# Tuning a minibinder against a Thermofilaceae haloacid dehalogenase

The surface this 65-residue minibinder covered on haloacid dehalogenase from Thermofilaceae was mostly helical, with hydrophobic side chains lying among charged ones and loops at the edges. Two binder helices lay against it. All structures and binding effects here were computed, and experiments might disagree.

Target sequence: MQDLKSLVESVKMFSFDIDGTIIDSYSYMRDVIEILLLYLGVPPGMLQPVSNMAVEAWYEREKNATMDYSRMYDLLIESAEKNGITLIGKREEFNELLLEARVKASQTLPCAVRVLRQLKAIGKIVVTVSGGDGVPGMKRKRIELGGLSKFFDLIAVVPEDYPSRIEALARLASQYGLSYNEVAHIDDRAEYVNSIAEAGFKAVLVKTGMLNTSIPLRDDIIVLDNLCILYETLVGKEQAAKEKP

Starting binder: MKKIFLKFYEEVILKILKRAKSRKEAKEILEEAFKRMDKIFSKYDEKIDLPKVNEKFLNKFLKKV

In silico complex, binder last:
Amino acid sequence: MQDLKSLVESVKMFSFDIDGTIIDSYSYMRDVIEILLLYLGVPPGMLQPVSNMAVEAWYEREKNATMDYSRMYDLLIESAEKNGITLIGKREEFNELLLEARVKASQTLPCAVRVLRQLKAIGKIVVTVSGGDGVPGMKRKRIELGGLSKFFDLIAVVPEDYPSRIEALARLASQYGLSYNEVAHIDDRAEYVNSIAEAGFKAVLVKTGMLNTSIPLRDDIIVLDNLCILYETLVGKEQAAKEKP
Amino acid sequence: MKKIFLKFYEEVILKILKRAKSRKEAKEILEEAFKRMDKIFSKYDEKIDLPKVNEKFLNKFLKKV
């Protein structure tokens, strides 16, 4: 197993997922779902049973990496209908509110901005390769409106820009003249880091997203509790402690 | 951050008021929405008096009705 310090020394391109890696995209979702249910007309007295069903369905899809946000409207309608409530509203207007809520509710995870900034300062190529939300352009808009675009040399959203994460990484490596072992991908999802490592890239799991311990990790995956450990490796523990708020 | 929070809240409020069938229902919906928005945005400005903001928007609804 390669240690983190030697990985940082050998890797020239760092690729980051967004949701659960750079930003907290999950902890606020019950509150967002409940606001959207109120918007759609769920009576306050029925909010809890409808939201419990909707949140459970959302969580299962996110845990399995199958959540399609273009279907969030349908998920909420179905949850209300199963509780005897018929809702009416425009899907496009709902999607605008959903985007706005997720952008405004999101916060960067501990040390995420500092890691991105420091990697660029020491001359590394910094990119993002992440899965789309299911609504065309929504992930890219969330990255831009969240003020994150400036940290990335390239933004890739799959399958919108490339058919897969592996194809995106392979194409970006080729574009910058890098071998696969000079590219590292950082992600909160075990299935993605496993498949990326199998393809020959370096991969790092961060435990800051949707935690799913049922998927065993390959033994060559470095696991971090959060990005602050990577930041400490980049700048030294003494300096990181002074900057850690 | 107050301005961003108030702008988002106003956008949601206008659409909620369009769907409320009574003043009582509008007040209940606004109070429930405020609780959740307060939790989501508490990291930005804890000085916003959400009960006063909610009362302001409810009064706007009453004038339109």

Each trial made one or two swaps in the parent, meaning the best binder so far, and was judged against it.

## The middle of helix 2

Trial 1 changed arginine 36 to aspartate and isoleucine 40 to leucine, and predicted affinity decreased sharply. Binder Arg36 had lain against target Asp31, Glu34 and Ile35, forming a salt bridge with Glu34, while Ile40 had touched target Asp31 and Ala105. The variant could not be placed reliably. Repulsion between acids was a plausible cause, though the two swaps were not separated.

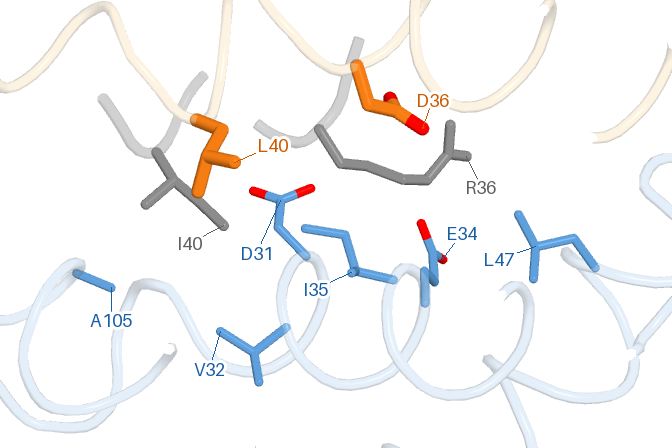
Arginine 36 to aspartate and isoleucine 40 to leucine on the parent's pose, with old side chains gray, new ones orange and target residues, including Asp31, Glu34 and Ala105, blue. These views use one predicted model apiece and draw its polar contacts as dashes; some don't hold up in repeat predictions, and the text doesn't count them.

In trial 2, arginine 36 to phenylalanine was predicted to weaken binding greatly. No dependable complex emerged, but an aromatic ring cannot form a salt bridge and probably suited this acidic patch poorly.

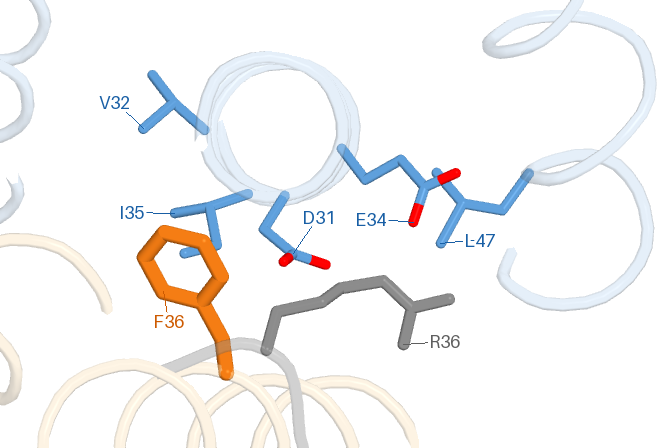
Arginine 36 to phenylalanine on the parent's pose, near target Asp31, Glu34 and Ile35.

Trial 3, arginine 36 to lysine, brought a large decrease in predicted affinity and left the binding mode uncertain. Positive charge alone was apparently insufficient. Arginine reaches farther than lysine, and its flat guanidinium group can donate two hydrogen bonds to one carboxylate, which may have mattered at target Glu34.

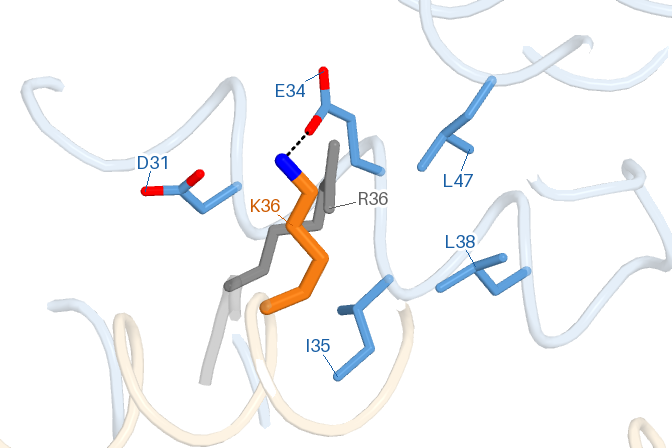
Arginine 36 to lysine beside target Asp31, Glu34, Ile35 and Leu47.

## Along the face of helix 1

Trial 4 swapped phenylalanine 8 to aspartate, and predicted affinity decreased steeply. The ring had rested on target Glu100, Ala101 and Lys104. The variant had no trustworthy pose, but a short acid would presumably lose that packing and repel Glu100.

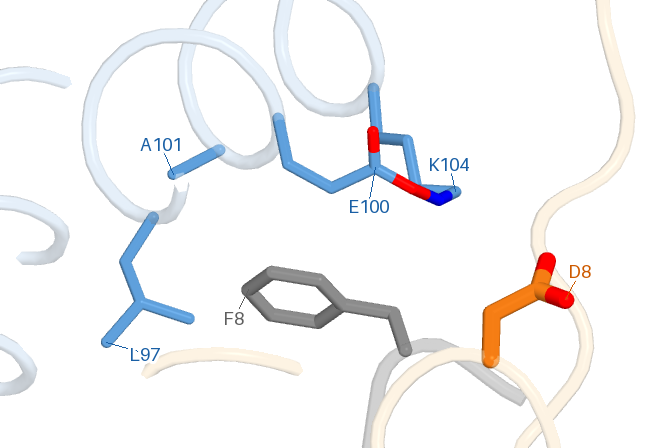
Phenylalanine 8 to aspartate on the parent's pose, near target Leu97, Glu100, Ala101 and Lys104.

Trial 5 paired tyrosine 9 to phenylalanine with arginine 19 to phenylalanine. This was predicted to strengthen binding, and both swaps were carried forward. Binder Tyr9 had made no consistent contact, whereas Phe9 met target Ile35 and Ala101, perhaps because losing the hydroxyl suited those nonpolar neighbors. Meanwhile, binder position 19 lost target Tyr39 without finding a stable replacement, and binder Met37 lost target Ile35. Neither swap could be credited alone.

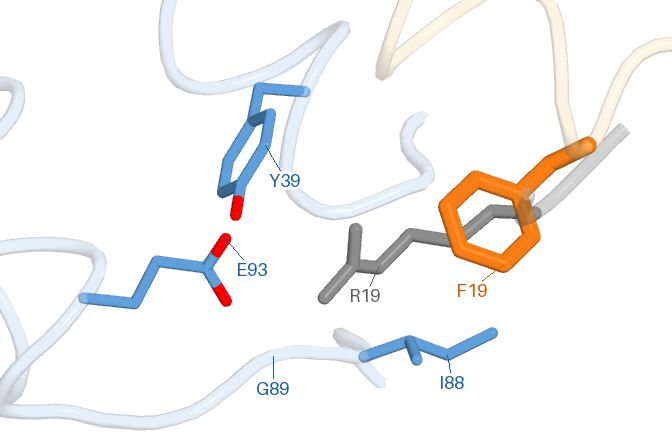
Arginine 19 to phenylalanine near target Tyr39, Ile88 and Glu93.

## The central contacts of both helices

With valine 12 to glutamate and arginine 36 to tyrosine in trial 6, predicted affinity decreased greatly. Binder Val12 had only grazed target Ile35, Tyr39 and Leu97. No reliable pose showed what went wrong; a charge in those hydrophobic surroundings and the loss of the Arg36 salt bridge could both have contributed.

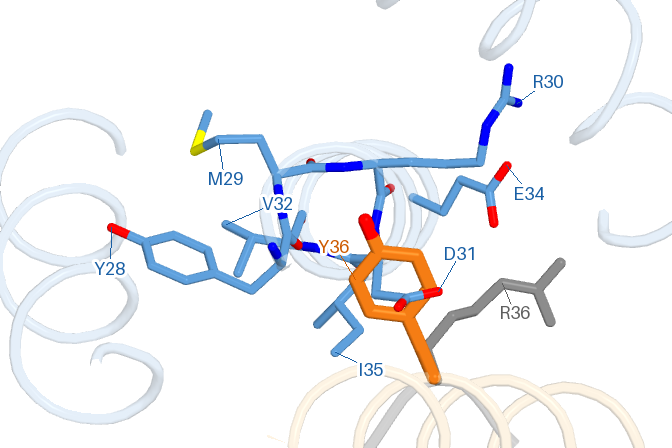
Arginine 36 to tyrosine on the parent's pose, near target Tyr28, Asp31, Glu34 and Ile35.

Phenylalanine 8 to tyrosine, in trial 7, was predicted to weaken binding severely. In this parent the ring touched target Leu97 as well as Glu100, Ala101 and Lys104. One added hydroxyl left the docking uncertain, suggesting that the site lacked either room or a hydrogen-bond partner for it.

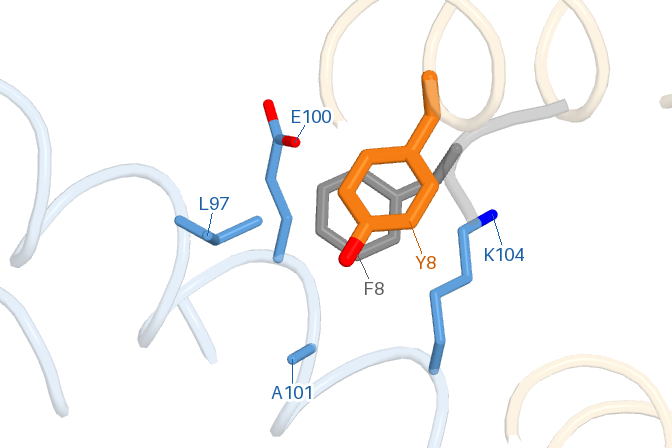
Phenylalanine 8 to tyrosine among target Leu97, Glu100, Ala101 and Lys104.

Trial 8 combined phenylalanine 8 to aspartate with arginine 36 to asparagine, and the decrease in predicted affinity was again large. Removing both the ring and the salt bridge probably loosened both helices, and no convincing complex remained.

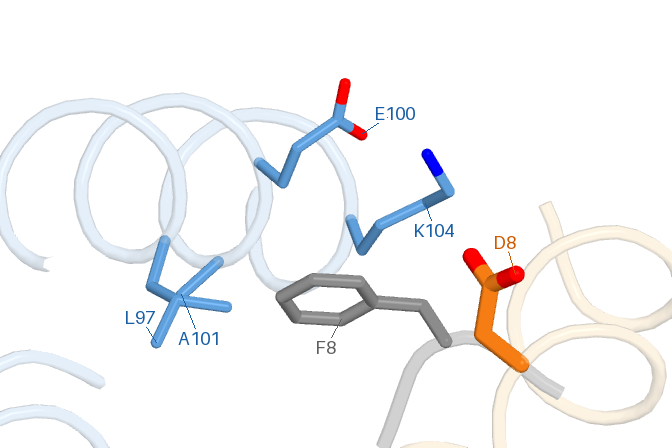
Phenylalanine 8 to aspartate overlaid on the parent's pose, beside target Leu97, Glu100, Ala101 and Lys104.

## The end of helix 1 and the start of helix 2

Trial 9 changed isoleucine 16 to alanine. Predicted affinity increased, and this variant became the parent. Ile16 had touched target Leu38 and Tyr39, while Ala16 kept only Leu38. Elsewhere, binder Phe5 gained target Ala105 and binder Phe19 gained target Gly41, although binder Lys15 lost its salt bridge to target Glu93. The smaller side chain may have let the whole helix settle more comfortably.

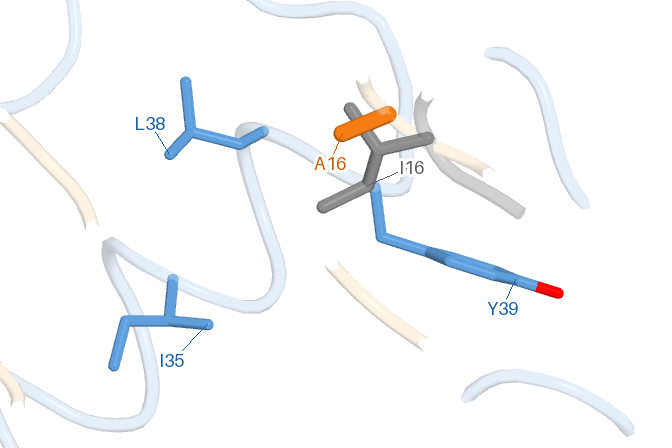
Isoleucine 16 to alanine facing target Ile35, Leu38 and Tyr39.

Returning phenylalanine 19 to arginine in trial 10 left predicted affinity about the same, so the parent kept Phe19. The ring had touched target Gly41 and Ile88. Arginine retained Ile88 and hydrogen-bonded to the backbone of target Tyr39, while binder Phe5 lost target Ala105. This tolerance hinted that Phe9 had mattered more in trial 5, although the background had since changed.

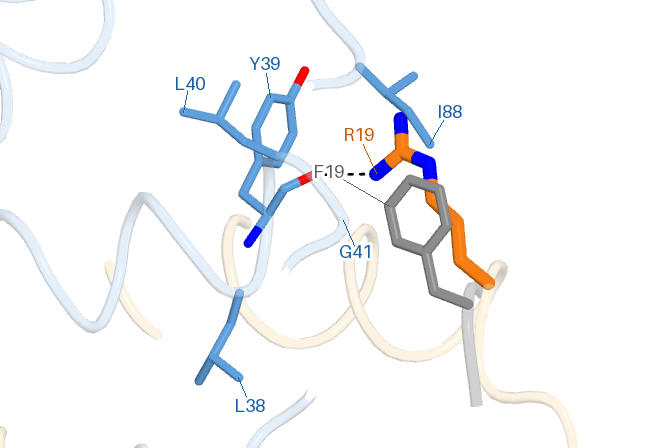
Phenylalanine 19 to arginine near target Tyr39, Gly41 and Ile88.

In trial 11, phenylalanine 19 to alanine plus isoleucine 29 to threonine was predicted to weaken binding greatly. Binder Ile29 had sat against target Leu38 and Pro44. Both swaps removed nonpolar surface, a plausible reason for the loss, but the variant's placement was unresolved and their separate costs were unknown.

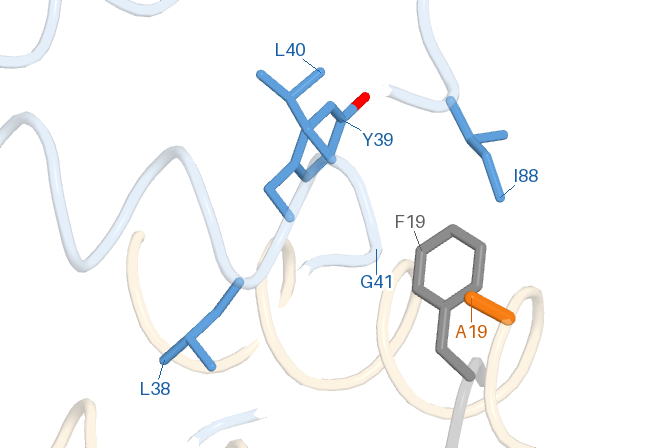
Phenylalanine 19 to alanine on the parent's pose, near target Tyr39, Gly41 and Ile88.

Trial 12, glutamate 28 to isoleucine, made no appreciable difference to predicted affinity and was not kept. Both side chains touched target Pro44, so the added hydrophobicity found no new partner.

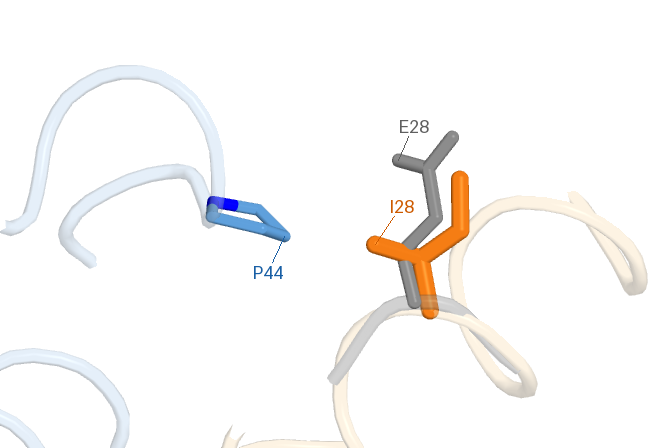
Glutamate 28 to isoleucine beside target Pro44.

## Helix 2 and the loop beyond it

When trial 13 changed arginine 36 to asparagine and tyrosine 44 to arginine, predicted affinity decreased. Asn36 still touched target Asp31, Glu34 and Ile35, but a hydrogen bond replaced the salt bridge. In the binder's loop, Tyr44 had hydrogen-bonded to target Asp24. Arg44 instead bonded to the backbone of target Lys104 and Ser106, while staying against Gln107.

The changes spread: binder Ile4, Phe5 and Ile29 each lost a contact, binder Phe19 and Lys43 each gained one, and binder Glu32 approached the like-charged target Glu34. The new interactions apparently did not repay the losses.

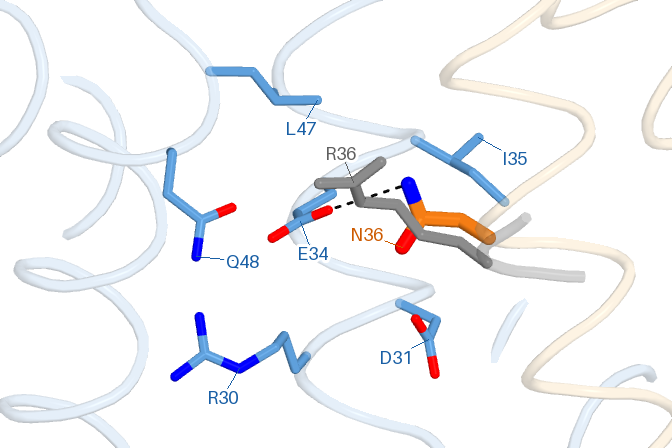
Arginine 36 to asparagine near target Asp31, Glu34 and Ile35.

Trial 14 swapped glutamate 32 to arginine, which was predicted to weaken binding drastically. Glu32 had leaned on target Leu47, and the variant gave no reliable pose. That single contact did not explain so large an effect.

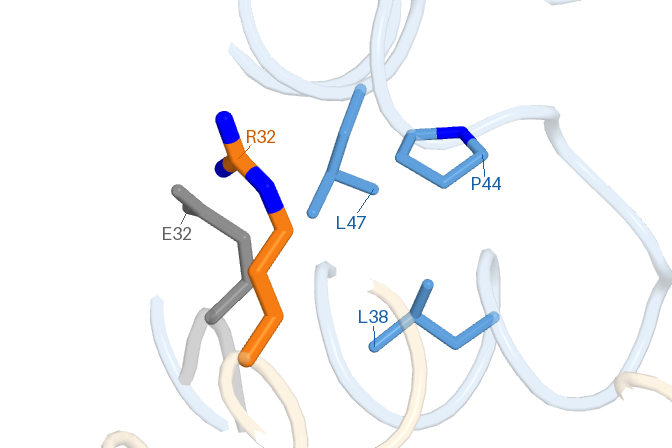
Glutamate 32 to arginine near target Leu38, Pro44 and Leu47.

## Around target Lys104 and Gln107

Isoleucine 4 to aspartate, early in helix 1, increased predicted affinity in trial 15 and was carried forward. Both side chains lay against target Lys104. An acid probably complemented that lysine better, though no salt bridge was seen. Binder Phe41 also gained target Gln107, while binder Lys43 lost target Ser27.

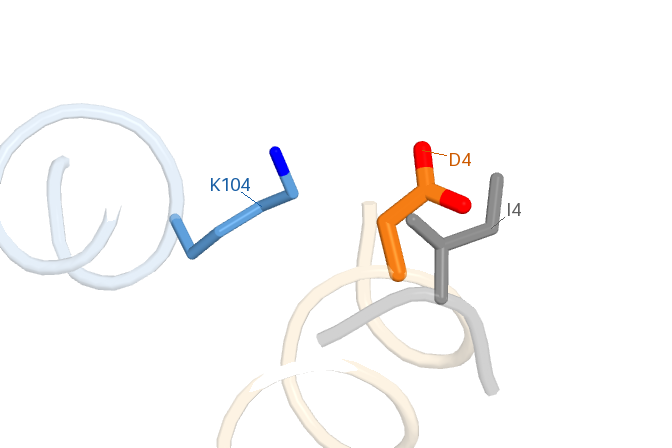
Isoleucine 4 to aspartate beside target Lys104.

Trial 16 joined alanine 33 to valine with tyrosine 44 to histidine, a pair predicted to weaken binding. Binder position 33 only brushed target Ile35 and Leu38, before and after. His44 gave up target Asp24 and formed hydrogen bonds with target Ala105 and Gln107. Binder Phe19 and Asp45 gained contacts, but binder Phe9, Val12 and Ile29 lost target Ala101, Leu36 and Leu38, respectively. Lost hydrophobic packing may have outweighed the new bonds, with either swap responsible.

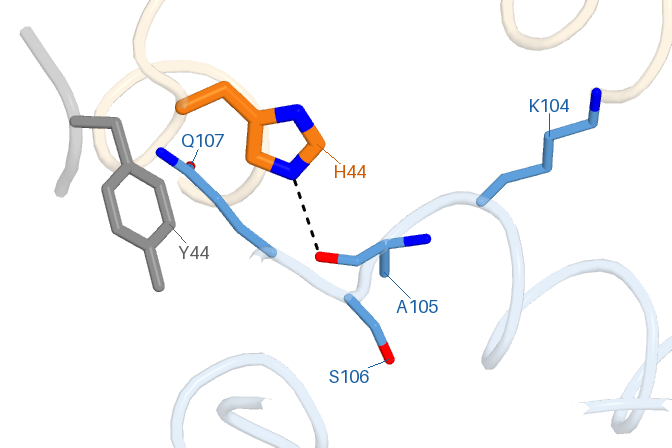
Tyrosine 44 to histidine, with the parent laid onto the new pose, near target Ala105 and Gln107.

In trial 17, glutamate 46 to proline decreased predicted affinity. This loop residue lost its faint contact with target Gln107. Binder Phe41 also lost Gln107 and binder Val12 lost target Leu36, although binder Lys43 regained target Ser27. Proline's restricted backbone may have reshaped the loop and shifted the helices.

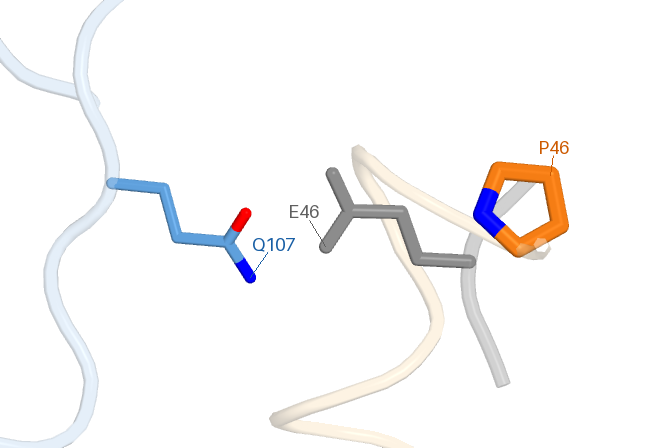
Glutamate 46 to proline near target Gln107.

## The whole interface

The best design came from trial 15. It carried Asp4, Phe9, Ala16 and Phe19, and its predicted affinity was far above that of the starting binder.

Final binder: MKKDFLKFFEEVILKALKFAKSRKEAKEILEEAFKRMDKIFSKYDEKIDLPKVNEKFLNKFLKKV

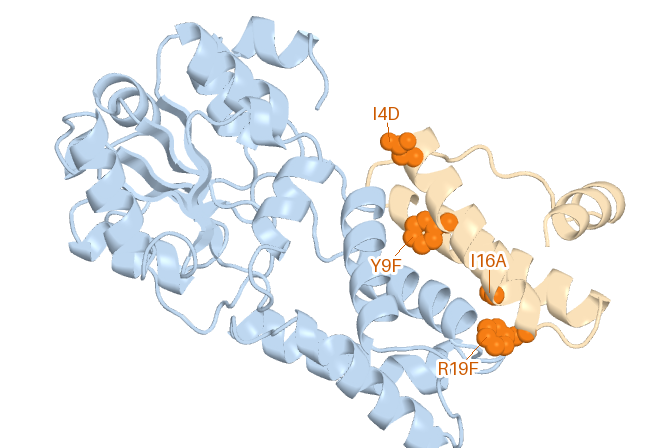
The final complex, with the target pale blue, the binder pale orange and side chains that differ from the start shown as orange spheres.

Above all, the predictions favored two binder anchors: phenylalanine at position 8, against target Leu97, Glu100, Ala101 and Lys104, and arginine at 36, paired with target Glu34. Even tyrosine and lysine, respectively, were poor substitutes. Around them, the favored binder laid nonpolar Phe5, Phe9, Val12, Ile29 and Ile40 on the target's helices, paired Lys39 with target Asp31, and hydrogen-bonded Tyr44 to target Asp24, although none of these was tested alone.

The predictions also preferred a small side chain at binder position 16 and an acid at 4, and accepted phenylalanine or arginine at 19 and glutamate or isoleucine at 28. They disfavored arginine at 32 and proline at 46. On the weaker evidence of paired swaps, they also argued against placing a charge at 12, trimming 19 and 29 together, or replacing Tyr44.